# Reading a nanobody interface through its substitutions

The starting design is a 116-residue nanobody modelled against a Thoeris anti-defense 2-like domain-containing protein from Bacilli.

Target sequence: MNIREAIDIALPKGKAITRKEWQKEERMLWIIPTNTSACMILLSNREPVERKLLLGWQPTAEDLQADDWVTY

Starting nanobody: QVQLVESGGGLVRTGGSLRLSCAASGSTSSFKITKWYRQAPGLQREWIATIKNEHFRLYASSVEGRFTGSRENEETVYLYLNNLEPEDTAVYYCEVLVIAEARFYWGQGTQVTVSS

Modelled complex:
């Protein structure tokens, strides 16, 4: 699904969204959408402690155009 | 104002188990993300778990399979520590992101001591 469709499912349920491409690379990345000043929250299991939860994740144009989004 | 209280720490023998809790009061309606860290004397703080809900739980490799987190509700998260080893001796902290506030809160920590 596209990012809009994924957010529509995830936001009211408090779920995360991710790309299938990210899971193939074993990057363990998830995005939690919010309607707050936290914006989009990045979660990562691979990164050092200081980068495992980042507020204000900024999608690339490629991320916005992707159709491999799923809810988590 | 949100207040965090960790509890459940104590002294146990190798192979023992403990249940830690992280209780966040004062903001009950917001979704939260709870992270657990530990810090042993003379070492850097180590991330050990991230708990959002029953479907989103992440663990550091050092504790995976032995530690399990669960969210009781938006106020309370438990961390079950099983098969404890002396290397698990540390002060355990929770950090809570209250999503509606975009704000992080920390607890004071609870001591876990594992004797051989």
């Amino acid at each position: 699904m596209n990012i809009r469709e994924a957010i529509d499912i995830a936001l009211p349920k408090g779920k995360a969204i991710t790309r299938k491409e990210w899971q193939k690379e074993e990057r363990m990345l998830w995005i939690i959408p919010t309607n707050t000043s936290a914006c989009m929250i990045l979660l990562s299991n691979r990164e050092p402690v200081e980068r495992k939860l980042l507020l204000g994740w900024q999608p690339t144009a490629e991320d916005l155009q992707a159709d491999d989004w799923v809810t988590y | 104002q949100v207040q965090l209280v960790e509890s459940g720490g104590g002294l146990v023998r190798t192979g023992g188990s403990l249940r830690l809790s992280c209780a966040a009061s004062g903001s009950t309606s917001s979704f939260k993300i709870t992270k657990w860290y530990r810090q042993a004397p003379g070492l850097q703080r180590e991330w050990i778990a991230t708990i959002k809900n029953e479907h989103f739980r992440l663990y550091a490799s050092s504790v995976e399979g032995r530690f399990t987190g669960s969210r009781e509700n938006e106020e309370t998260v438990y961390l079950y520590l099983n098969n404890l080893e002396p290397e698990d001796t540390a002060v355990y902290y929770c950090e809570v992101l209250v999503i509606a506030e975009a704000r992080f809160y920390w607890g004071q920590g609870t001591q876990v001591t594992v004797s051989s």

All structures and effects here come from computation, not experiment. Residues are numbered sequentially along each chain, without an antibody numbering scheme.

The nanobody sits against target strands and their neighbouring loops. In CDR1, F31 touches target G14, and I33 meets target I32 and L53. In CDR2, K52 hydrogen-bonds to the backbone of target G14 and touches target I32, F56 covers target A16, W30 and L43, and L58 lies against target W30 and N45. Framework W47 also reaches target N45.

In CDR3, L97 meets target L53, and F104 meets target L53 and L55. Binder I99 rests on target T34 and makes a backbone hydrogen bond to target T36, while binder A102 touches target S37 and A38.

Each mutant is compared with the parent, the best design up to that point.

## I33F+F56I

With I33F+F56I, interaction with the target is predicted to be disfavoured. The mutant cannot be placed reliably, so its contacts are unknown. It adds a ring where the binder meets target I32 and L53 and removes one beside target W30; either could disturb the fit.

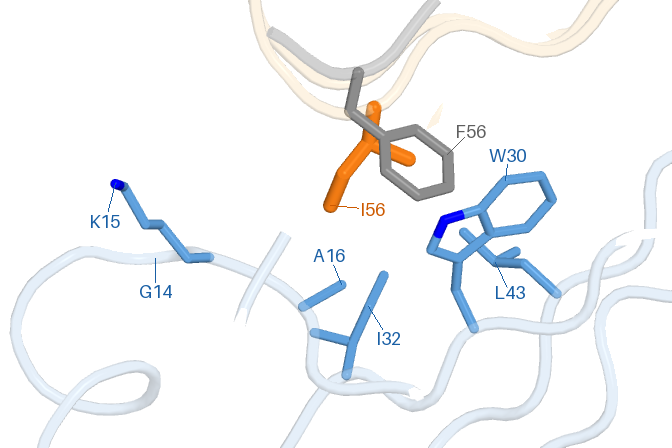
F56I near target A16, W30 and L43, with the old side chain gray, the new one orange and target residues blue. In every panel, a dashed line is a polar contact in that particular model; a bond that most other predictions lack is treated as absent in the text.

## I33W+K35Y

Next to the parent, I33W+K35Y is expected to bind worse. Binder K35 only grazes target K52 and L53, so these CDR1 substitutions put two large rings near target L53. Crowding is plausible, but no dependable pose emerges to confirm it.

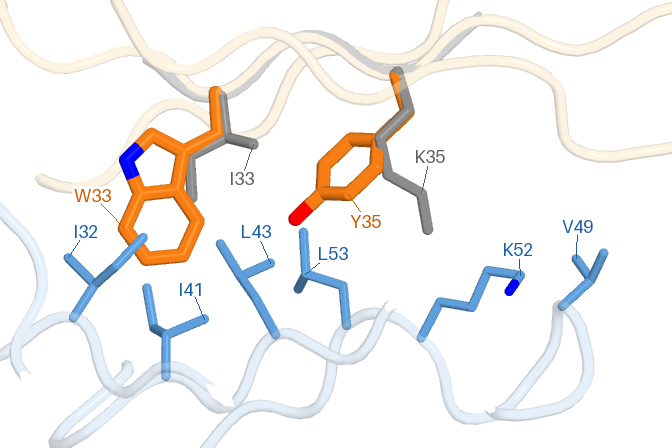
I33W+K35Y laid onto the parent's pose, near target I32, K52 and L53.

## L58G+Y59R

L58G+Y59R is a predicted loss for binding, with an uncertain pose. Glycine removes the CDR2 side chain lying against target W30 and N45 and may loosen the backbone. Binder Y59 has no lasting target contact, though arginine there could act indirectly.

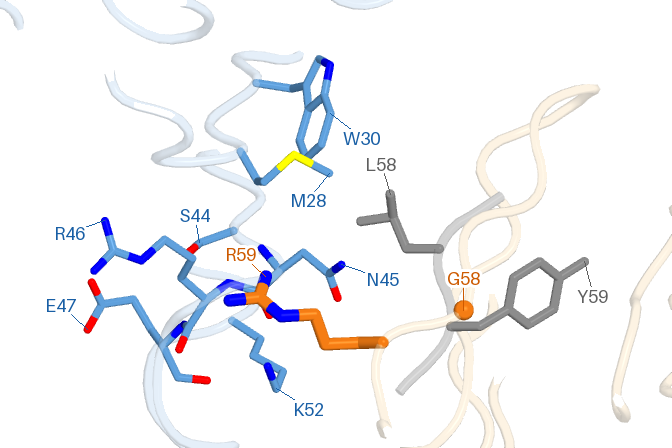
L58G+Y59R laid onto the parent's pose, near target W30, S44 and N45.

## F31H+F56D

Benchmarked against the parent, F31H+F56D ranks lower for predicted binding. Its placement is unresolved. Histidine makes the contact with target G14 more polar, and aspartate brings charge toward the nonpolar target A16, W30 and L43, where shedding water would probably be costly.

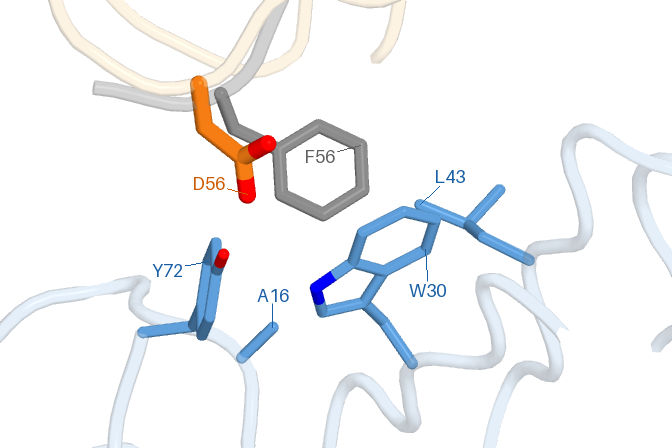
F56D laid onto the parent's pose, near target A16, W30 and L43.

## Y59F+F104G

Versus the parent, Y59F+F104G is predicted to be the weaker binder, and its pose is doubtful. Y59F removes only a hydroxyl from a residue without a regular target partner. F104G deletes the ring against target L53 and L55, making it the likelier, though unproven, cause.

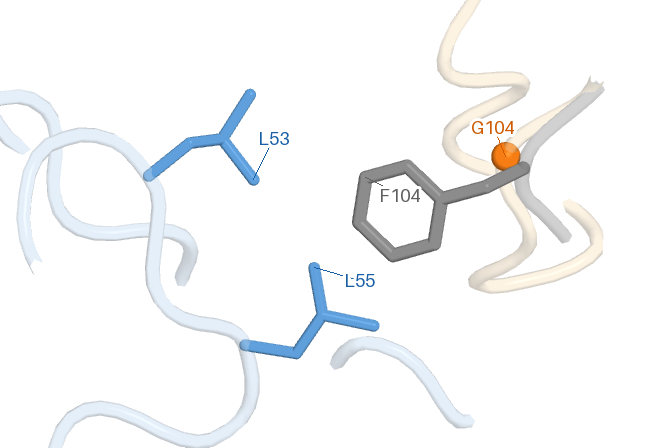
F104G laid onto the parent's pose, near target L53 and L55.

## K35R+L58F+L97T

The K35R+L58F+L97T form is modelled to grip the target less tightly. It enlarges a charged residue near target K52, adds a ring beside target W30 and puts a polar group against target L53. Without a trustworthy pose, these effects cannot be separated.

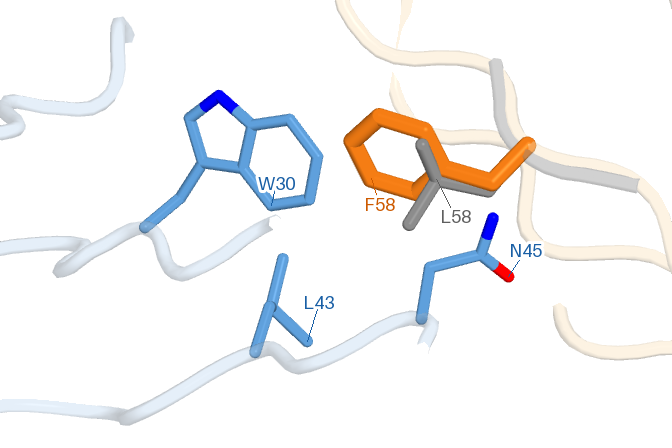
L58F laid onto the parent's pose, near target W30, L43 and N45.

## K52R+I99F

Under K52R+I99F, the computed interaction is disfavoured, and the mutant finds no convincing placement. Both parent residues make hydrogen bonds, K52 to target G14 and I99 to target T36. Larger side chains might disturb that arrangement.

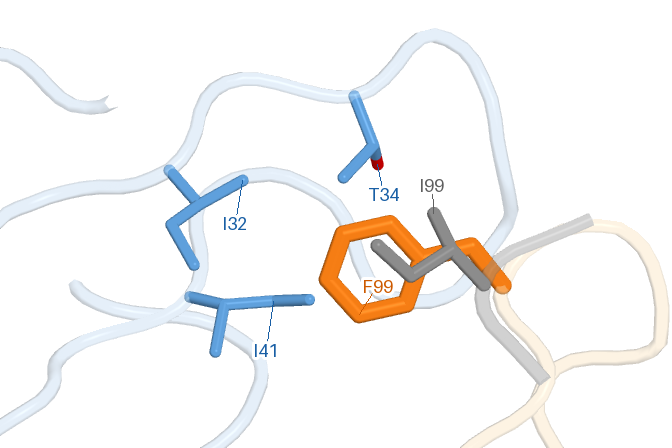
I99F laid onto the parent's pose, near target I32, T34 and I41.

## F31M+A102L

Compared with the parent, F31M+A102L is predicted to bind worse. Flexible methionine replaces the ring against target G14, and leucine adds bulk by target S37 and A38. Leucine may be too long for that loop, but the pose is too uncertain to tell.

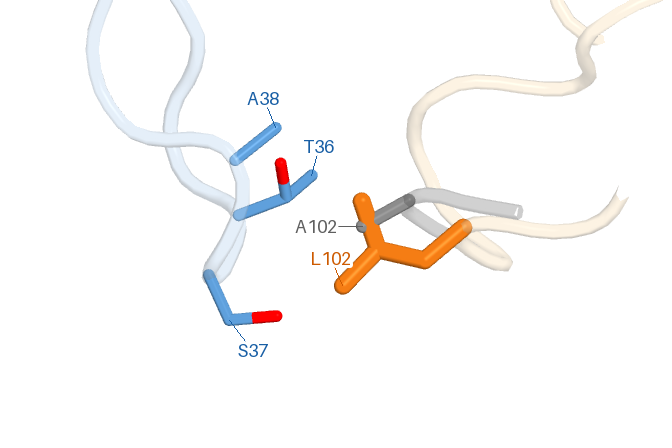
A102L near target T36, S37 and A38.

## F56L+A102V

F56L+A102V is a large predicted gain for binding. Binder L56 keeps target W30 but gives up target A16 and L43, while V102 keeps target A38 and trades target S37 for T36. Elsewhere, binder I33 reaches target I41, and binder N53 hydrogen-bonds to the backbone of target Y72, although binder I99 loses its hydrogen bond.

These distant changes suggest that the nanobody settles into a better overall fit, even as position 56 touches less. Neither substitution can take sole credit, and both carry forward in the new parent.

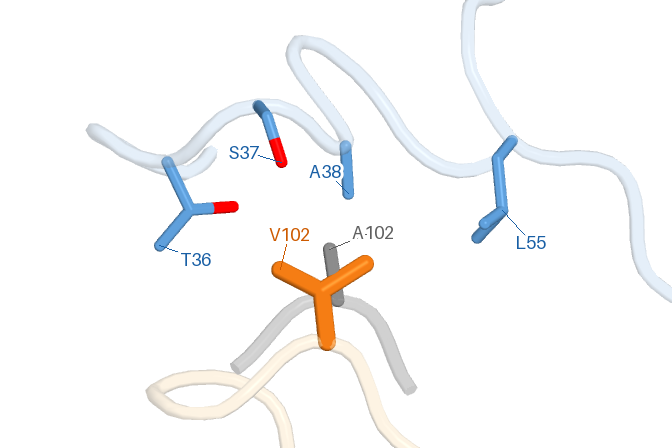
A102V near target T36, S37, A38 and L55.

## K52Y+L58F

Measured against the parent by prediction, K52Y+L58F ranks higher for binding. Binder Y52 preserves the hydrogen bond to the backbone of target G14 and the contact with target I32, and now also rests against G14. Binder F58 retains target W30 and N45 and adds target S44. Binder H55 picks up target Y72, and binder I99 picks up target I41.

The two CDR2 rings probably cover this surface more fully than flexible lysine and leucine. Both carry forward. L58F also appeared in an unfavourable mutant, a reminder that a combined result does not judge each substitution.

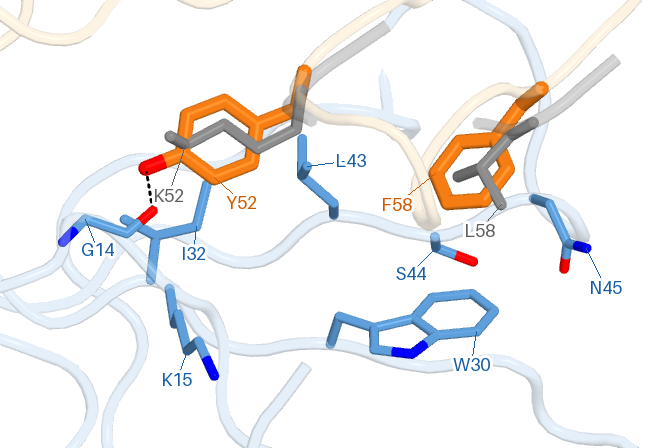
K52Y+L58F near target G14, W30, I32, S44 and N45.

## L56Y+F104Y

Versus the parent, L56Y+F104Y is expected to be much the weaker binder. Binder Y56 keeps target W30, adds target L43 and hydrogen-bonds to the backbone of target S44. However, binder F58 trades target W30 for M28, binder H55 comes against W30, and Y104 only brushes target L53 and L55. The new hydrogen bond apparently cannot pay for the rearranged packing.

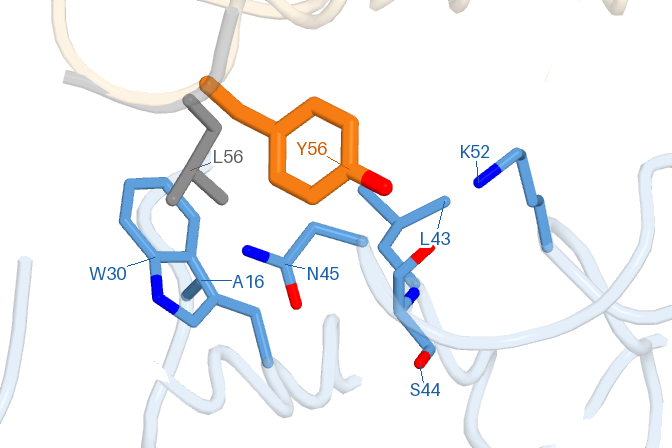
L56Y near target W30, L43 and S44.

## I33V+T50Q+R57P

The I33V+T50Q+R57P form is predicted to grip the target more tightly. Binder I33, which by now touches target I32, I41, L43 and L53, shrinks to a valine touching only L53. Binder Q50 reaches target L53, which threonine did not. Binder K35 also closes onto target L53, and binder I99 gains target I32.

The smaller valine may let its neighbours gather around that leucine. Position 57 has no sustained target contact before or after, so any benefit from proline is probably indirect, perhaps through stiffening CDR2. All three carry forward.

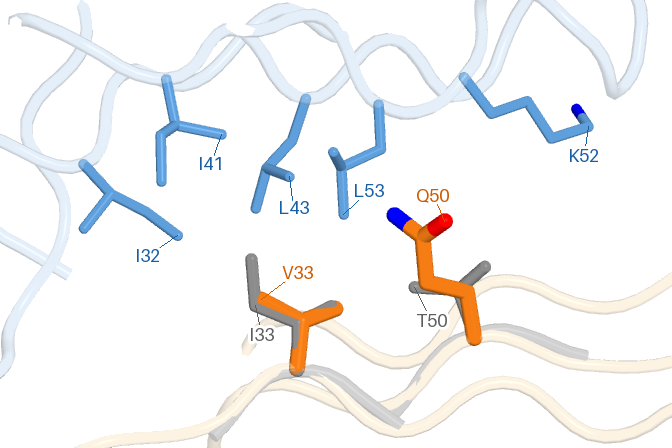
I33V+T50Q near target I32, I41, L43 and L53.

## V33W+Q50Y

With V33W+Q50Y, interaction is predicted to be strongly disfavoured. Binder W33 adds target L43 to its contact with target L53. Binder Y50 leaves L53 for target V49 and K52, hydrogen-bonding to the V49 backbone. Meanwhile, binder K35 loses target L53, and binder F31 loses target K13 and G14. The rings may wedge CDR1 away, consistent with the earlier results for aromatics at position 33.

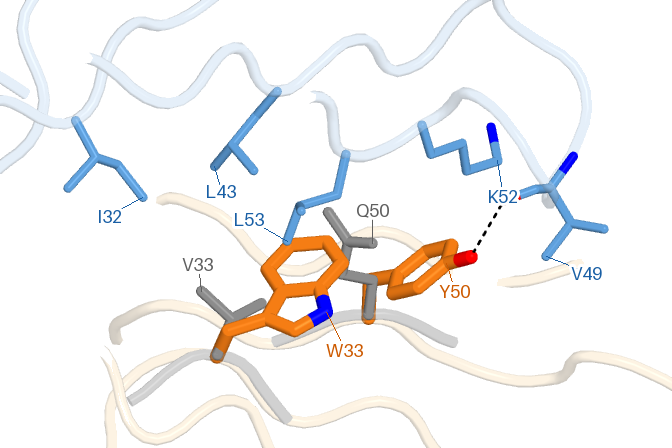
V33W+Q50Y near target L43, V49, K52 and L53.

## K35Q+L97A

Next to the parent, K35Q+L97A is computed to bind far worse. Both shortened side chains keep only faint contact with target L53. Binder Q50 leaves it too, hydrogen-bonding instead to the backbone of target K52, while binder V33 gains target L43. Uncovering the hydrophobic target L53 is the likely cost.

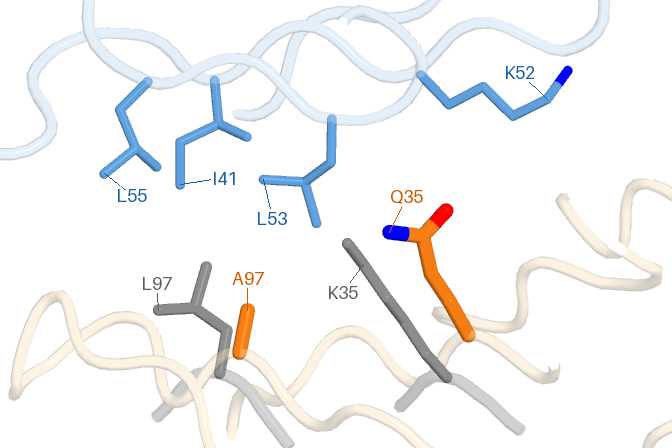
K35Q+L97A near target K52, L53 and L55.

## F58L+V102I

F58L+V102I is a large predicted loss for binding. Binder L58 holds target W30 and N45 but misses target L43 and S44, which phenylalanine reaches in this parent. Binder I102 adds target S37 to T36 and A38, and binder Q50 loses target L53. The extra loop contact seems a poor exchange for the lost coverage.

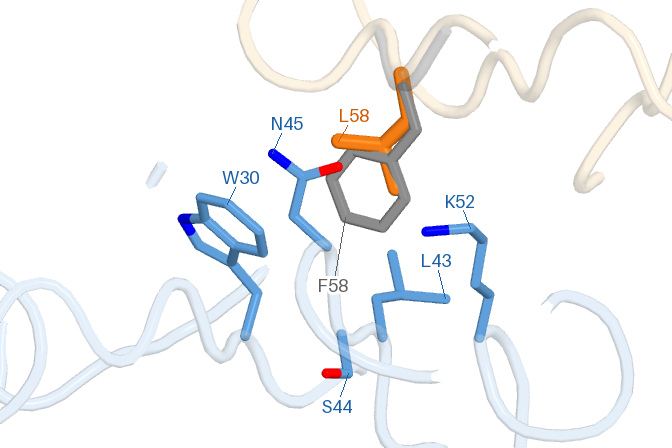
F58L near target W30, L43, S44 and N45.

## L56M+I99L

Benchmarked against the parent, L56M+I99L ranks far lower for predicted binding. Binder M56 keeps the parent's contacts with target W30 and Y72 and adds target A16. Binder L99 retains target T34 but loses target I32 and I41. Binder F31 also leaves target K13 and G14, and binder Y52 no longer rests against G14. Both substitutions preserve hydrophobicity, so shape probably matters, including where the side chain at 99 branches.

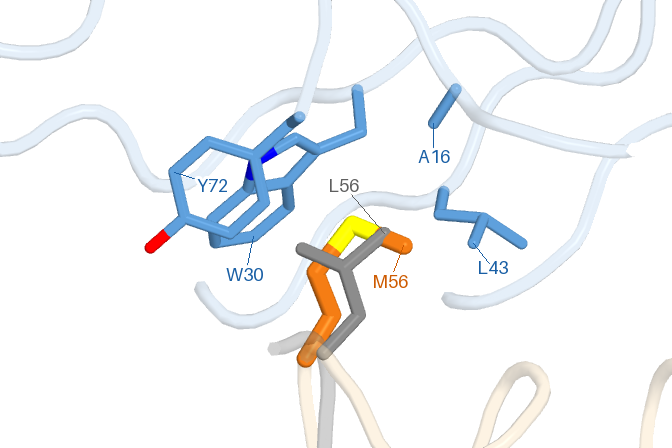
L56M near target A16, W30, L43 and Y72.

## Y52N+F104Y

Versus the parent, Y52N+F104Y is predicted to be a much weaker binder. Binder N52 touches target L43 but abandons target G14 and I32, including the hydrogen bond. Binder K35 and Q50 lose target L53, and binder N53 loses its bond to target Y72.

Position 104 is now marginal with either ring, which points toward the short, polar asparagine as the cause. Still, F104Y also appeared in another poorly ranked mutant and cannot be cleared.

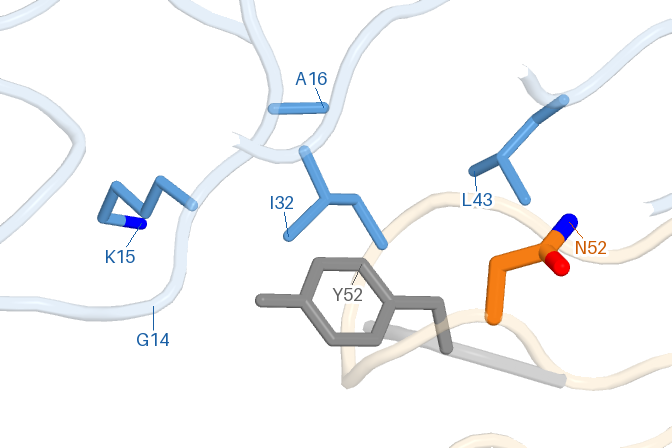
Y52N near target G14, I32 and L43.

## K35R+Y52F

The K35R+Y52F form is expected to grip the target about as tightly as the parent, which is retained. Binder F52 lacks the hydrogen bond but spreads across target G14, K15, A16, I32 and L43. Binder R35 trades target L53 for a hydrogen bond to the backbone of target V49, and binder F31 gains target P12. The ring at 52 may matter more than its hydroxyl, though the substitutions could be offsetting each other.

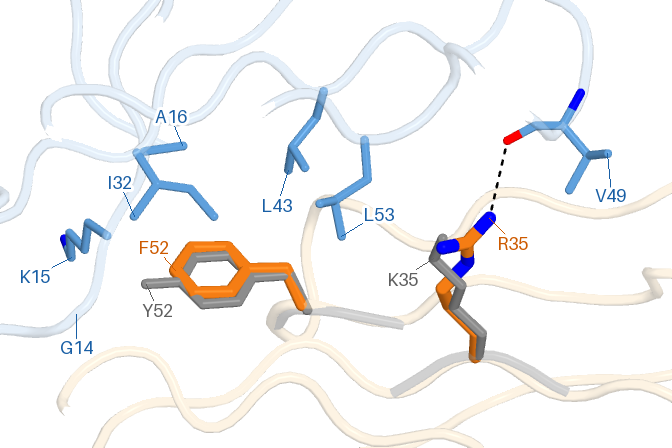
K35R+Y52F near target G14, A16, I32, V49 and L53.

## F31M+F58L+V102L

Under F31M+F58L+V102L, the modelled interaction is strongly disfavoured. Binder M31 keeps target G14 but loses target K13, and binder L102 adds target S37. As in the other F58L mutant, position 58 gives up target L43 and S44, and binder Q50 leaves target L53. The repetition implicates the missing ring, but both mutants also enlarge position 102.

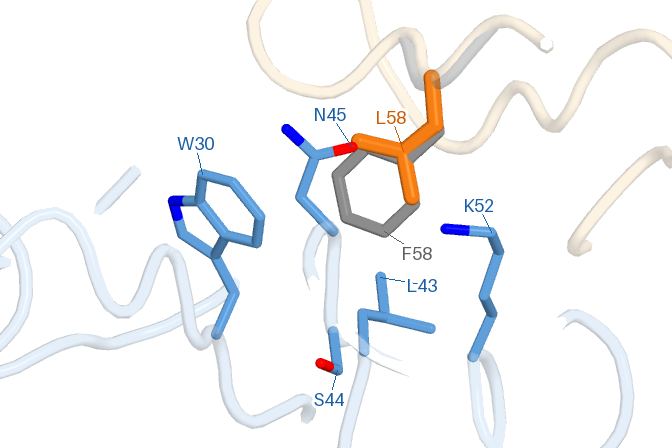
F58L near target W30, L43, S44 and N45.

## The resulting design

The best design carries I33V+T50Q+K52Y+F56L+R57P+L58F+A102V. It is predicted to bind far better than the start, with a confidently modelled interface.

Final nanobody: QVQLVESGGGLVRTGGSLRLSCAASGSTSSFKVTKWYRQAPGLQREWIAQIYNEHLPFYASSVEGRFTGSRENEETVYLYLNNLEPEDTAVYYCEVLVIAEVRFYWGQGTQVTVSS

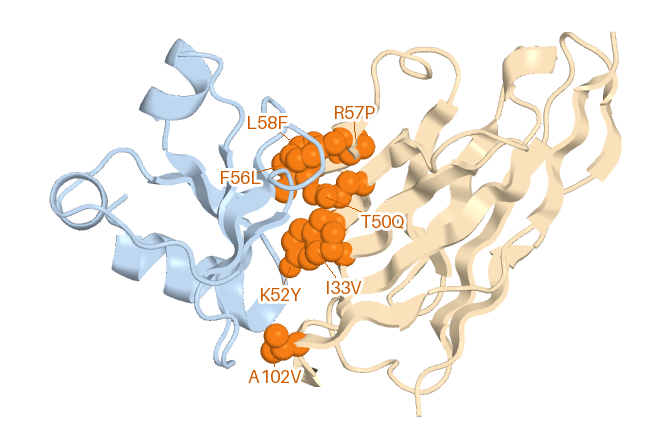
The whole final complex, with the target pale blue, the binder pale orange and side chains that differ from the start as orange spheres.

## What this target wants from a binder

The predictions favour surrounding target L53 with a small hydrophobic residue at binder position 33 and side chains long enough to reach it at 35, 50 and 97. V33, K35, Q50 and L97 do this; even lysine and glutamine can pack through their carbon chains. Binder W47 sits nearby against target V49 and K52.

Around target G14, they favour aromatic rings at binder positions 31 and 52, with either tyrosine or phenylalanine plausible at 52. Around target W30, they favour leucine at 56 beside phenylalanine at 58, with binder N53 and H55 engaging target Y72. In CDR3, they favour isoleucine at 99 against target I32, T34 and I41, and compact valine at 102 against target T36 and A38.

The predictions argue against large rings at binder positions 33 and 50, shortening 35 and 97, a small polar residue at 52, charge or extra length at 56, losing the ring at 58 and going beyond valine at 102. Because every mutant combines substitutions, these preferences remain inferences. Overall, the predictions favour side chains that fit together, and disfavour an added contact or hydrogen bond that comes at the expense of neighbouring packing.